# A nanobody against a DUF1269 protein from Euryarchaeota

The starting design was a 125-residue nanobody that sat across an exposed strand and the adjoining loop of its target, a DUF1269 domain-containing protein from Euryarchaeota (possibly a single domain of it). All structures and binding effects described here were inferred by computation, and none was observed in an experiment.

Target sequence: MTNHEKIMGPVDYLMIRFPGNKFTGKIAPELIDLEKKGIIRIIDLVMILKDANGKLGIVEAKNLEGEAGAAYRELAKRTDEWFSEGDIEALATSLANNTSAALLLFENVWAIKFKAALLEADAELIDMGRIPPETIAKAEKHLKVKGGA

Starting nanobody: DVQLVESGGGSVQAGGSLRLSCAASGKTNFVNGMGWFRQAPGKEREGVAAGLFFLGRTYYADSVKGRFTVSLDNAENTVYLQMNSLKPEDTALYYCAALRPRGTEFLLPEEYDYWGQGTQVTVSS

The two are predicted to dock like this:
Amino acid sequence: MTNHEKIMGPVDYLMIRFPGNKFTGKIAPELIDLEKKGIIRIIDLVMILKDANGKLGIVEAKNLEGEAGAAYRELAKRTDEWFSEGDIEALATSLANNTSAALLLFENVWAIKFKAALLEADAELIDMGRIPPETIAKAEKHLKVKGGA
Amino acid sequence: DVQLVESGGGSVQAGGSLRLSCAASGKTNFVNGMGWFRQAPGKEREGVAAGLFFLGRTYYADSVKGRFTVSLDNAENTVYLQMNSLKPEDTALYYCAALRPRGTEFLLPEEYDYWGQGTQVTVSS
Repeated sequence: MTNHEKIMGPVDYLMIRFPGNKFTGKIAPELIDLEKKGIIRIIDLVMILKDANGKLGIVEAKNLEGEAGAAYRELAKRTDEWFSEGDIEALATSLANNTSAALLLFENVWAIKFKAALLEADAELIDMGRIPPETIAKAEKHLKVKGGA
Repeated sequence: DVQLVESGGGSVQAGGSLRLSCAASGKTNFVNGMGWFRQAPGKEREGVAAGLFFLGRTYYADSVKGRFTVSLDNAENTVYLQMNSLKPEDTALYYCAALRPRGTEFLLPEEYDYWGQGTQVTVSS
């Protein structure tokens, strides 16, 4: 397995909207912490701004000054420009003026060992998905009732 | 496509000043920055100065720091180059260029997708 085929964790993307240009001050350290802990691996990160007149701009996180910029420069050594100009333009069309957004592409590194264990056991993942928060909240209420809380 | 129009070139004696301007038109979405490059006869094109519209940051080649100033007008998609204390070695064809959408090396020509035709700057001794 280790020399024959590299196991890759699931890849996800996020689009995160911010008021103004406030996406760099507190979020970057949390992303770095997740990567340092081996929970995720950042594949691509791009930031989009739309000004008061609707003019679009791209800000690469690695060009930010200060502690946040330094942290992203280290991580960006492994990133590619995975998101195309077309991808960015399509997503930016939904932005209101005077807003910004971040597009994040990442690998779920936490799942790699689990996937390896499944392969070693000759097991097959049949289905996966996301459960809406309201569905989880409803299920939690039912569990409390059954447990005789 | 983005079209770039330079102006302001000319001849000047050493120690003089010139101001170049360059306006971008066309599909200017994602033109996040613009740069000035120059090419002297027998030399490779080199980065001179560049600026970013949204971050407002500027970058300079060591050879022009303190003498040249780049400035930007975001509303007009225009970049300016104020050249002071000009030297004969500043003689070159000066090009305006528009940064590729995700460009991060602002004085490297390969980071720029669109180029003007150039304006000649000649500095006599």

Residues are numbered sequentially along each chain, without an antibody numbering scheme. CDR1 and CDR2 lay along the target from Lys55 to Glu65, and framework residues Asn74 and Asn77 hydrogen-bonded to target Lys55. CDR3 reached an acidic patch comprising target Asp44, Glu60 and Glu81. Each round made one substitution in the working design, the best so far, and was judged against it.

## Round 1: asparagine 32 to leucine

Changing asparagine 32 to leucine in CDR1 was predicted to be severely damaging. The asparagine had rested against target Gly57 and Ile58 and hydrogen-bonded to the Ile58 backbone. Leucine is similar in size but has no polar group to offer that backbone, and no reliable binding arrangement emerged.

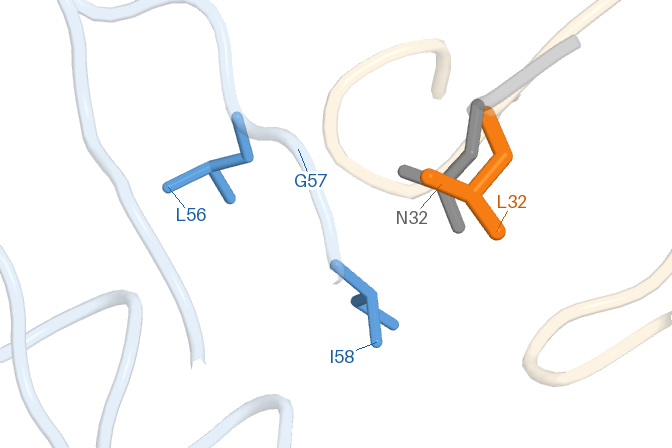
Asparagine 32 to leucine beside target Leu56, Gly57 and Ile58, with the old side chain gray, the new one orange and target residues blue. Throughout, dashed lines are the polar contacts of just the one model drawn; the text counts only contacts that most of the models share.

## Round 2: asparagine 32 to isoleucine

Isoleucine in place of asparagine 32 was also predicted to be severely damaging. The complex again could not be modelled with confidence, suggesting that hydrophobic bulk could not replace an amide at this strand edge.

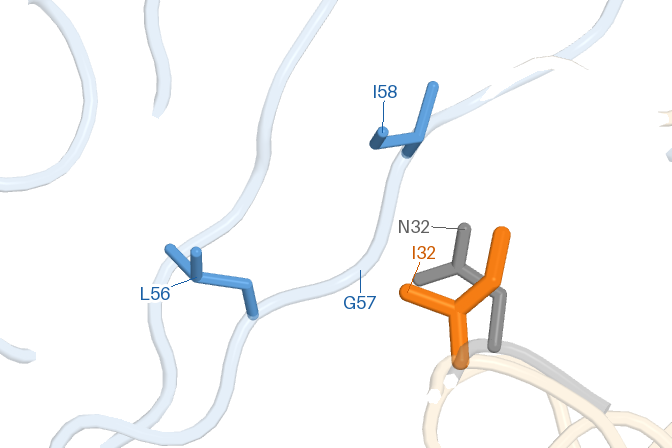
Asparagine 32 to isoleucine near target Leu56, Gly57 and Ile58.

## Round 3: proline 101 to valine

In CDR3, proline 101 to valine was predicted to be highly damaging. Proline had leaned on target Glu85, whereas the valine variant had no dependable placement. Proline's ring restricts the backbone, so it may have been holding the loop in shape.

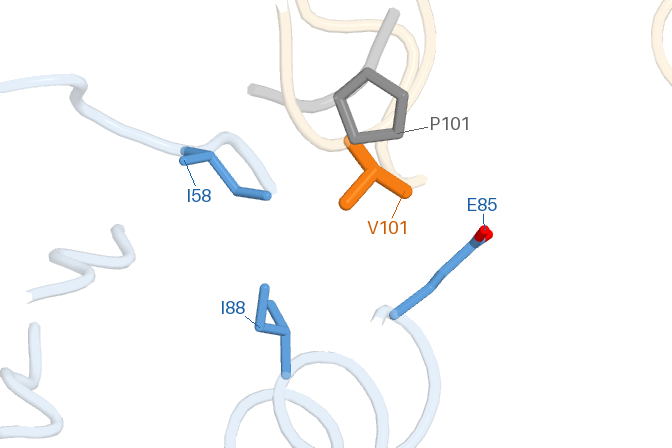
Proline 101 to valine near target Ile58, Glu85 and Ile88.

## Round 4: threonine 104 to lysine

Threonine 104 to lysine, further along CDR3, was predicted to be plainly damaging. Threonine had fitted against target Glu60 and Lys62; with lysine, the docking became uncertain. A positive charge might suit Glu60, but the long side chain may have crowded the site or been repelled by Lys62.

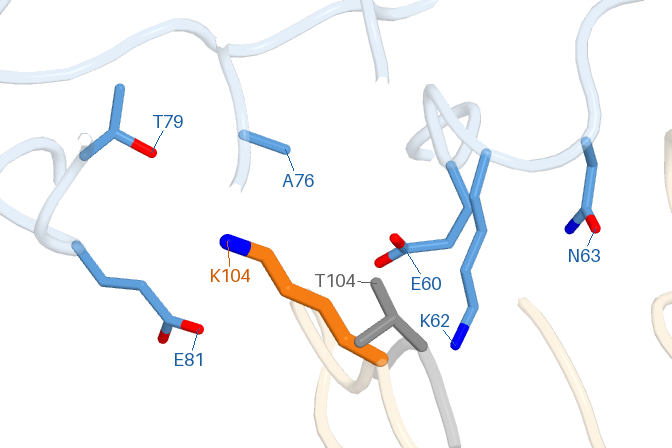
Threonine 104 to lysine with target Glu60, Lys62, Asn63, Ala76, Thr79 and Glu81.

## Round 5: proline 101 to asparagine

The substitution of proline 101 to asparagine was predicted to be severely damaging. As with valine, no convincing complex replaced the one in which proline met target Glu85. Polar and hydrophobic replacements had fared alike, pointing toward a role for the ring.

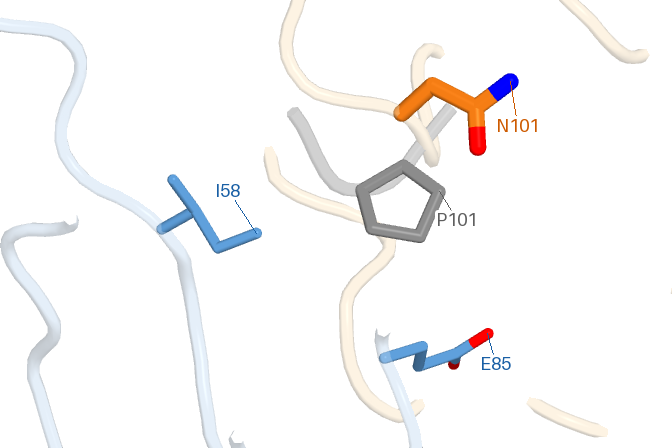
Proline 101 to asparagine near target Ile58 and Glu85.

## Round 6: phenylalanine 54 to tyrosine

Phenylalanine 54 to tyrosine in CDR2 was predicted to be tolerated, with essentially no change. Phenylalanine had covered target Lys55, Leu56 and Gly57, while tyrosine lay against Leu49 and Gly57. Either ring seemed to suit the flat surface at the glycine, and the working design kept phenylalanine.

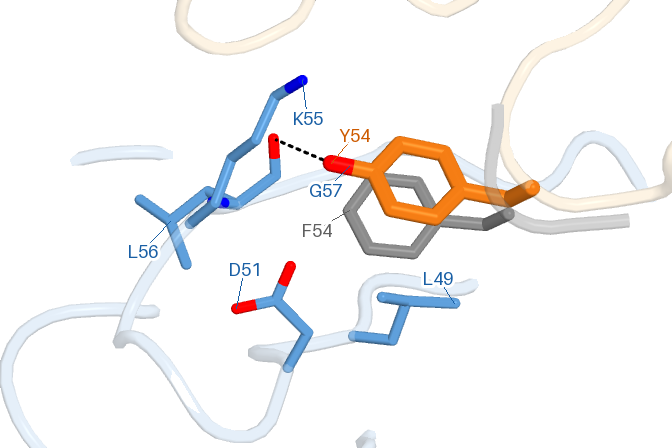
Phenylalanine 54 to tyrosine with target Leu49, Asp51, Lys55, Leu56 and Gly57.

## Round 7: arginine 57 to asparagine

Changing arginine 57 to asparagine in CDR2 was predicted to be clearly advantageous, and it entered the working design. Arginine had hydrogen-bonded to the backbone of target Asn63 and touched Glu65. Asparagine kept the bond without the Glu65 contact. The contacts alone did not explain the gain, although a shorter side chain may make the same bond while giving up less freedom of motion.

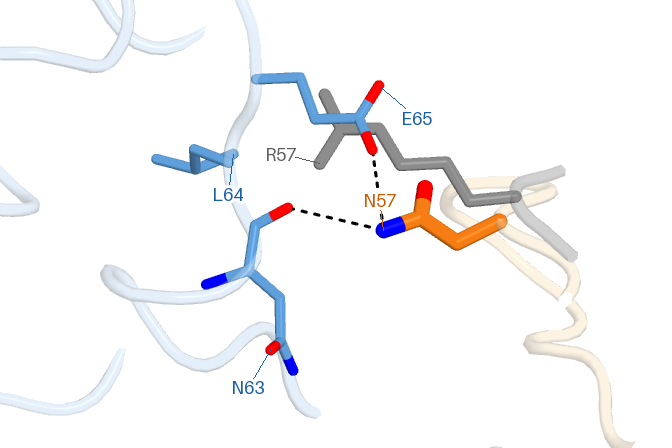
Arginine 57 to asparagine beside target Asn63, Leu64 and Glu65.

## Round 8: phenylalanine 54 to tyrosine

On the updated design, phenylalanine 54 to tyrosine was again predicted to be tolerated, without appreciable gain or loss. Both rings contacted target Leu49, Leu56 and Gly57. Tyrosine exchanged packing against target Lys55 for a hydrogen bond to its backbone, apparently an even trade, so phenylalanine stayed.

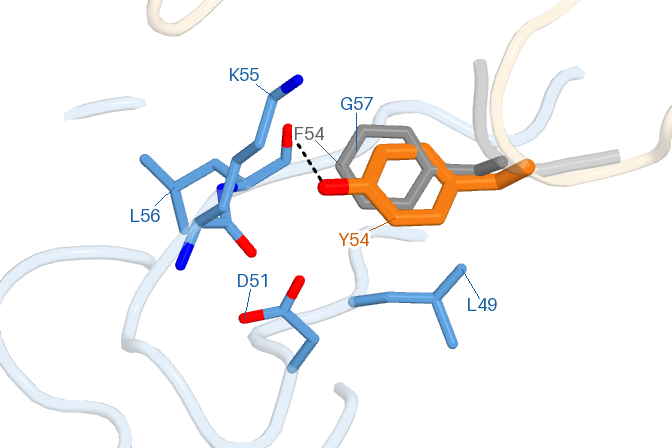
Phenylalanine 54 to tyrosine among target Leu49, Asp51, Lys55, Leu56 and Gly57.

## Round 9: leucine 55 to lysine

Leucine 55 to lysine in CDR2 was predicted to be clearly damaging. Leucine had nestled against target Val59 and Asn63, but lysine only grazed target Glu65. Binder Asn57 also lost its bond to the Asn63 backbone. The charged side chain seemed poorly suited to covering the valine.

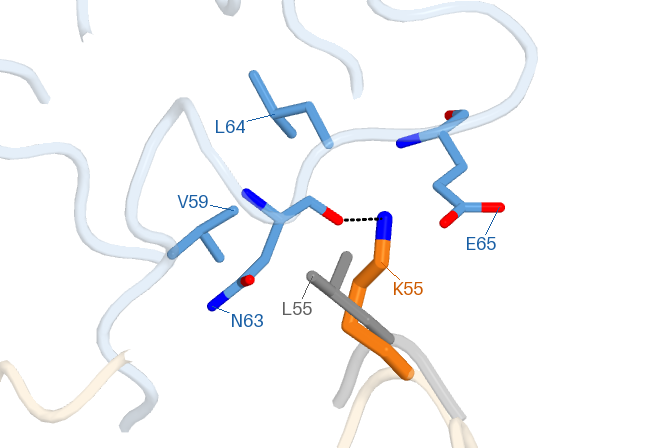
Leucine 55 to lysine near target Val59, Asn63, Leu64 and Glu65.

## Round 10: leucine 55 to tyrosine

A plainly damaging effect was predicted for leucine 55 to tyrosine. The ring retained target Val59 and reached Leu49, but left Asn63. Binder Asn57 lost its bond to that residue's backbone, and the backbone of binder Asn74 no longer bonded to target Lys55. Leucine's compact shape probably seated the neighbouring loops better than either longer replacement.

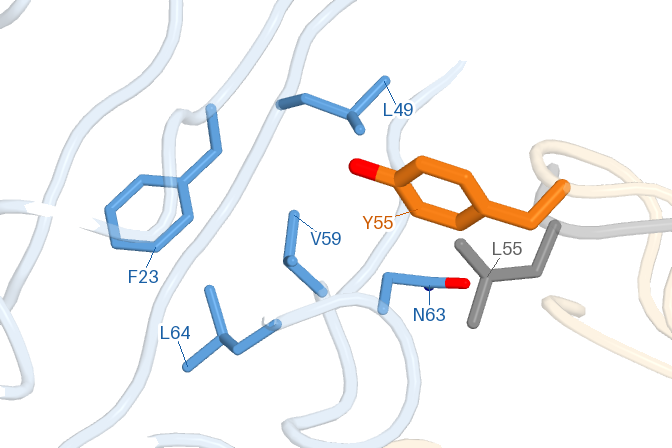
Leucine 55 to tyrosine with target Phe23, Leu49, Val59, Asn63 and Leu64.

## Round 11: phenylalanine 106 to valine

Phenylalanine 106 to valine in CDR3 was predicted to be clearly advantageous and was carried forward. Phenylalanine had pressed against target Asn63, whereas valine made no consistent contact. Elsewhere, binder Tyr59 gained a hydrogen bond to Asn63, and binder Asn29 and Phe30 gained bonds to the backbone of target Leu56. Binder Phe30 left target Glu89, and binder Pro101 left target Glu85. Removing the ring may have let the nanobody settle into better polar contacts.

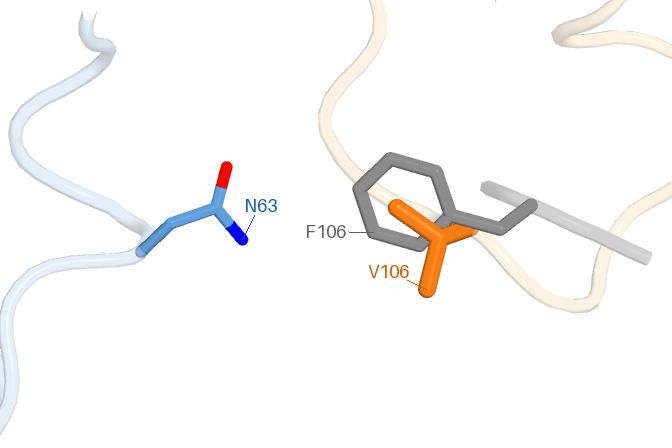
Phenylalanine 106 to valine near target Asn63.

## Round 12: asparagine 32 to aspartate

Asparagine 32 to aspartate was predicted to be severely damaging. Aspartate kept the contacts with target Gly57 and Ile58, including a backbone hydrogen bond, so these did not explain the result. Binder Glu105 even gained a salt bridge to target Lys62, although binder Tyr59 and Thr104 lost their bonds to target Asn63. Together with the hydrophobic variants, this suggested a need for a side chain both polar and neutral.

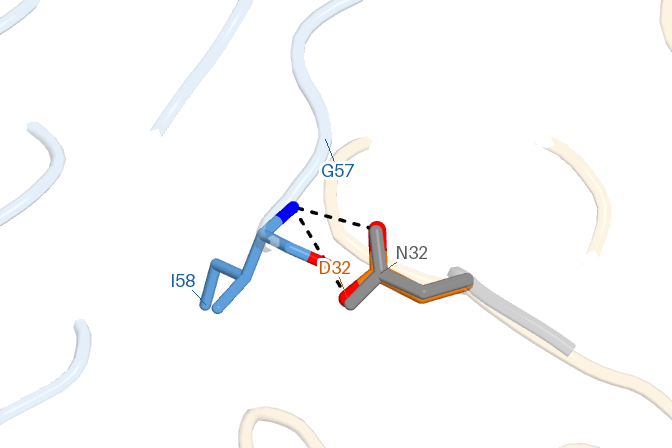
Asparagine 32 to aspartate beside target Gly57 and Ile58.

## Round 13: phenylalanine 54 to isoleucine

Replacing phenylalanine 54 with isoleucine was predicted to be plainly damaging. Isoleucine held on to target Leu49 but gave up Lys55, Leu56 and Gly57. Binder Asn29 and Phe30 lost their bonds to the Leu56 backbone, while Phe30 gained contact with target Glu85 and Glu89. Since tyrosine had been tolerated, a broad aromatic face seemed to matter here.

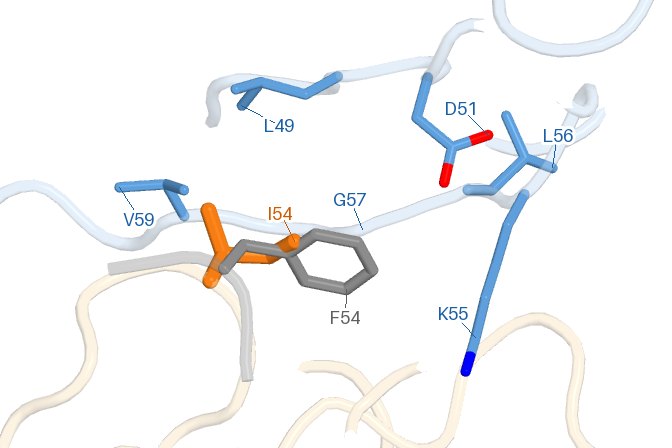
Phenylalanine 54 to isoleucine with target Leu49, Asp51, Lys55, Leu56, Gly57 and Val59.

## Round 14: tyrosine 59 to lysine

For tyrosine 59 to lysine in CDR2, the prediction was clearly damaging. Tyrosine had hydrogen-bonded to target Asn63, but the flexible lysine found no lasting partner. Binder Thr104 also lost its bond to Asn63, and CDR1 lost its bonds to target Leu56. The rigid ring may have helped position the whole binding face.

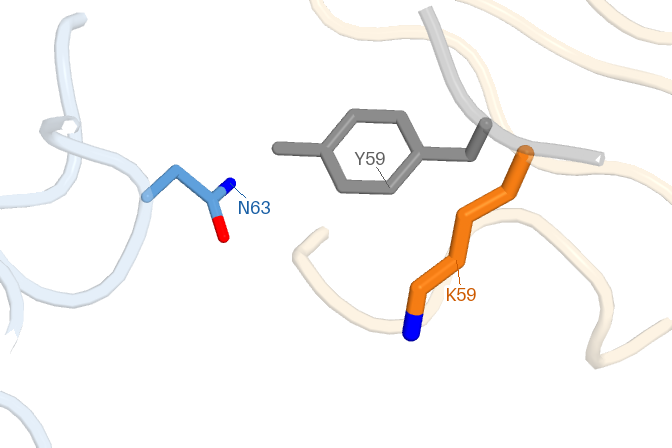
Tyrosine 59 to lysine near target Asn63.

## Round 15: glycine 103 to arginine

Glycine 103 to arginine in CDR3 was predicted to be highly damaging. Glycine had only brushed target Glu60 and Asn63, yet the arginine variant could not be docked convincingly. The loop may have needed glycine's small size or unusual backbone freedom.

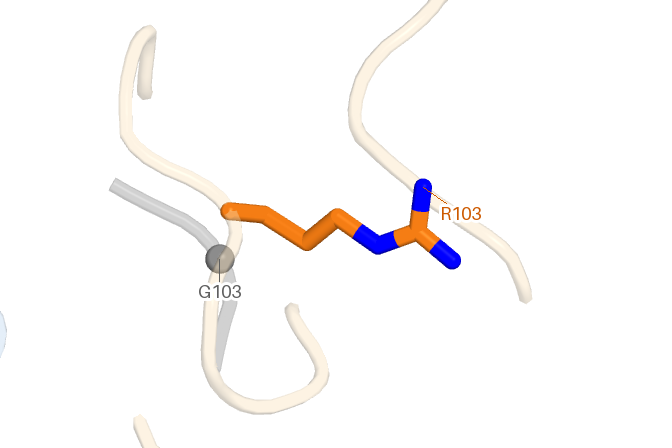
Glycine 103 to arginine, with no target residue close enough to be drawn.

## Round 16: glycine 103 to histidine

Histidine in place of glycine 103 was likewise predicted to be severely damaging. It lay against target Glu60, bonded through its backbone to Glu60 and Lys62, and hydrogen-bonded to Asn63. However, binder Thr104 lost its packing against Glu60 and Lys62 and its bond to Asn63. The new contacts apparently came at the cost of displacing a neighbour.

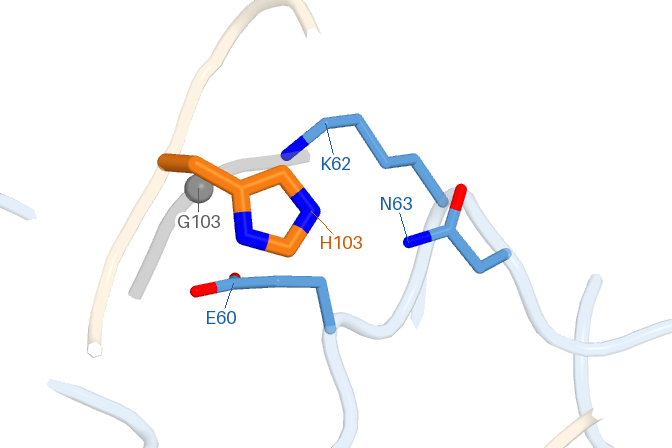
Glycine 103 to histidine with target Glu60, Lys62 and Asn63.

## Round 17: proline 101 to isoleucine

Proline 101 to isoleucine was predicted to be plainly damaging. Proline by now only skimmed target Ile58, while isoleucine rested on Glu85. Binder Asn29 and Phe30 nevertheless lost their bonds to target Leu56. As in the earlier rounds, proline's value seemed to lie in loop shape more than in direct contact.

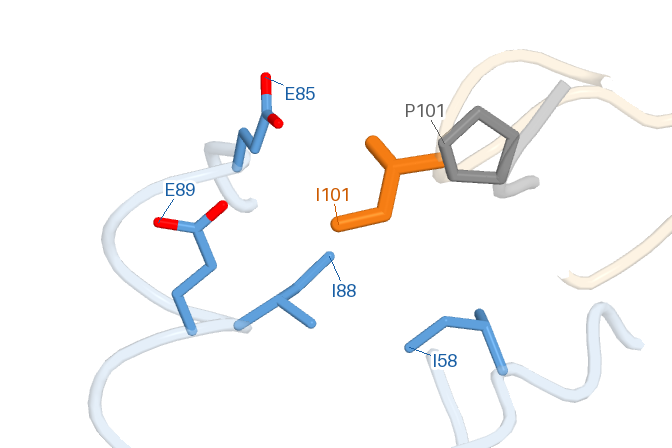
Proline 101 to isoleucine near target Ile58, Glu85, Ile88 and Glu89.

## Round 18: arginine 102 to asparagine

Changing arginine 102 to asparagine in CDR3 was predicted to be severely damaging. Arginine had formed salt bridges with target Asp44 and Glu60, bonded to the Leu45 backbone, and lain against Val46, Glu81 and Ile88. Asparagine has neither that reach nor that charge, which probably explains why no credible complex was found.

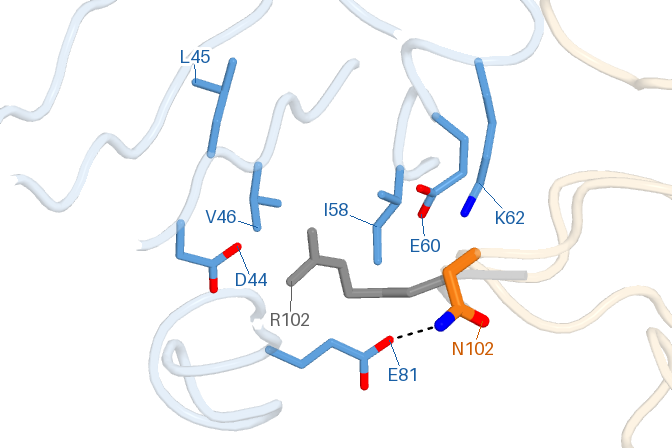
Arginine 102 to asparagine with target Asp44, Leu45, Val46, Ile58, Glu60, Lys62 and Glu81.

## The final design

The best design overall carried arginine 57 to asparagine and phenylalanine 106 to valine. It was predicted to be far better than the start, with moderate confidence in the modelled interface.

Final nanobody: DVQLVESGGGSVQAGGSLRLSCAASGKTNFVNGMGWFRQAPGKEREGVAAGLFFLGNTYYADSVKGRFTVSLDNAENTVYLQMNSLKPEDTALYYCAALRPRGTEVLLPEEYDYWGQGTQVTVSS

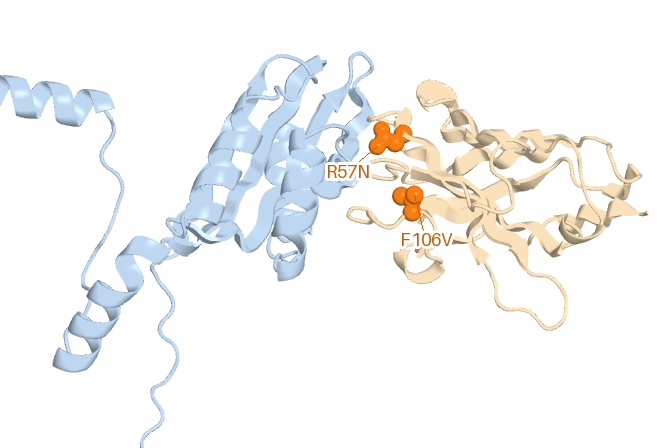
The final complex, with the target pale blue, the binder pale orange and the side chains that differ from the start as orange spheres.

## What this target wants from a binder

Along the target's exposed strand, the predictions favored a neutral amide at binder position 32, an aromatic ring at 54 and a compact hydrophobic leucine at 55. Binder Asn29, Phe30, Asn74 and Asn77 also held this region in the model, though they were never varied.

At the acidic patch, they favored the long, positive binder Arg102, framed by Pro101, Gly103 and Thr104, with the untested Arg100 pairing with target Glu81. Around target Asn63, they favored hydrogen bonds from binder Asn57 and Tyr59, and the smaller valine over phenylalanine at 106.

The predictions argued against hydrophobic or acidic residues at binder position 32, isoleucine at 54, tyrosine at 55, lysine at 55, 59 or 104, and replacing any residue from Pro101 to Gly103. A new local contact was generally a poor trade when it disturbed the hydrogen bonds to target Leu56 or Asn63.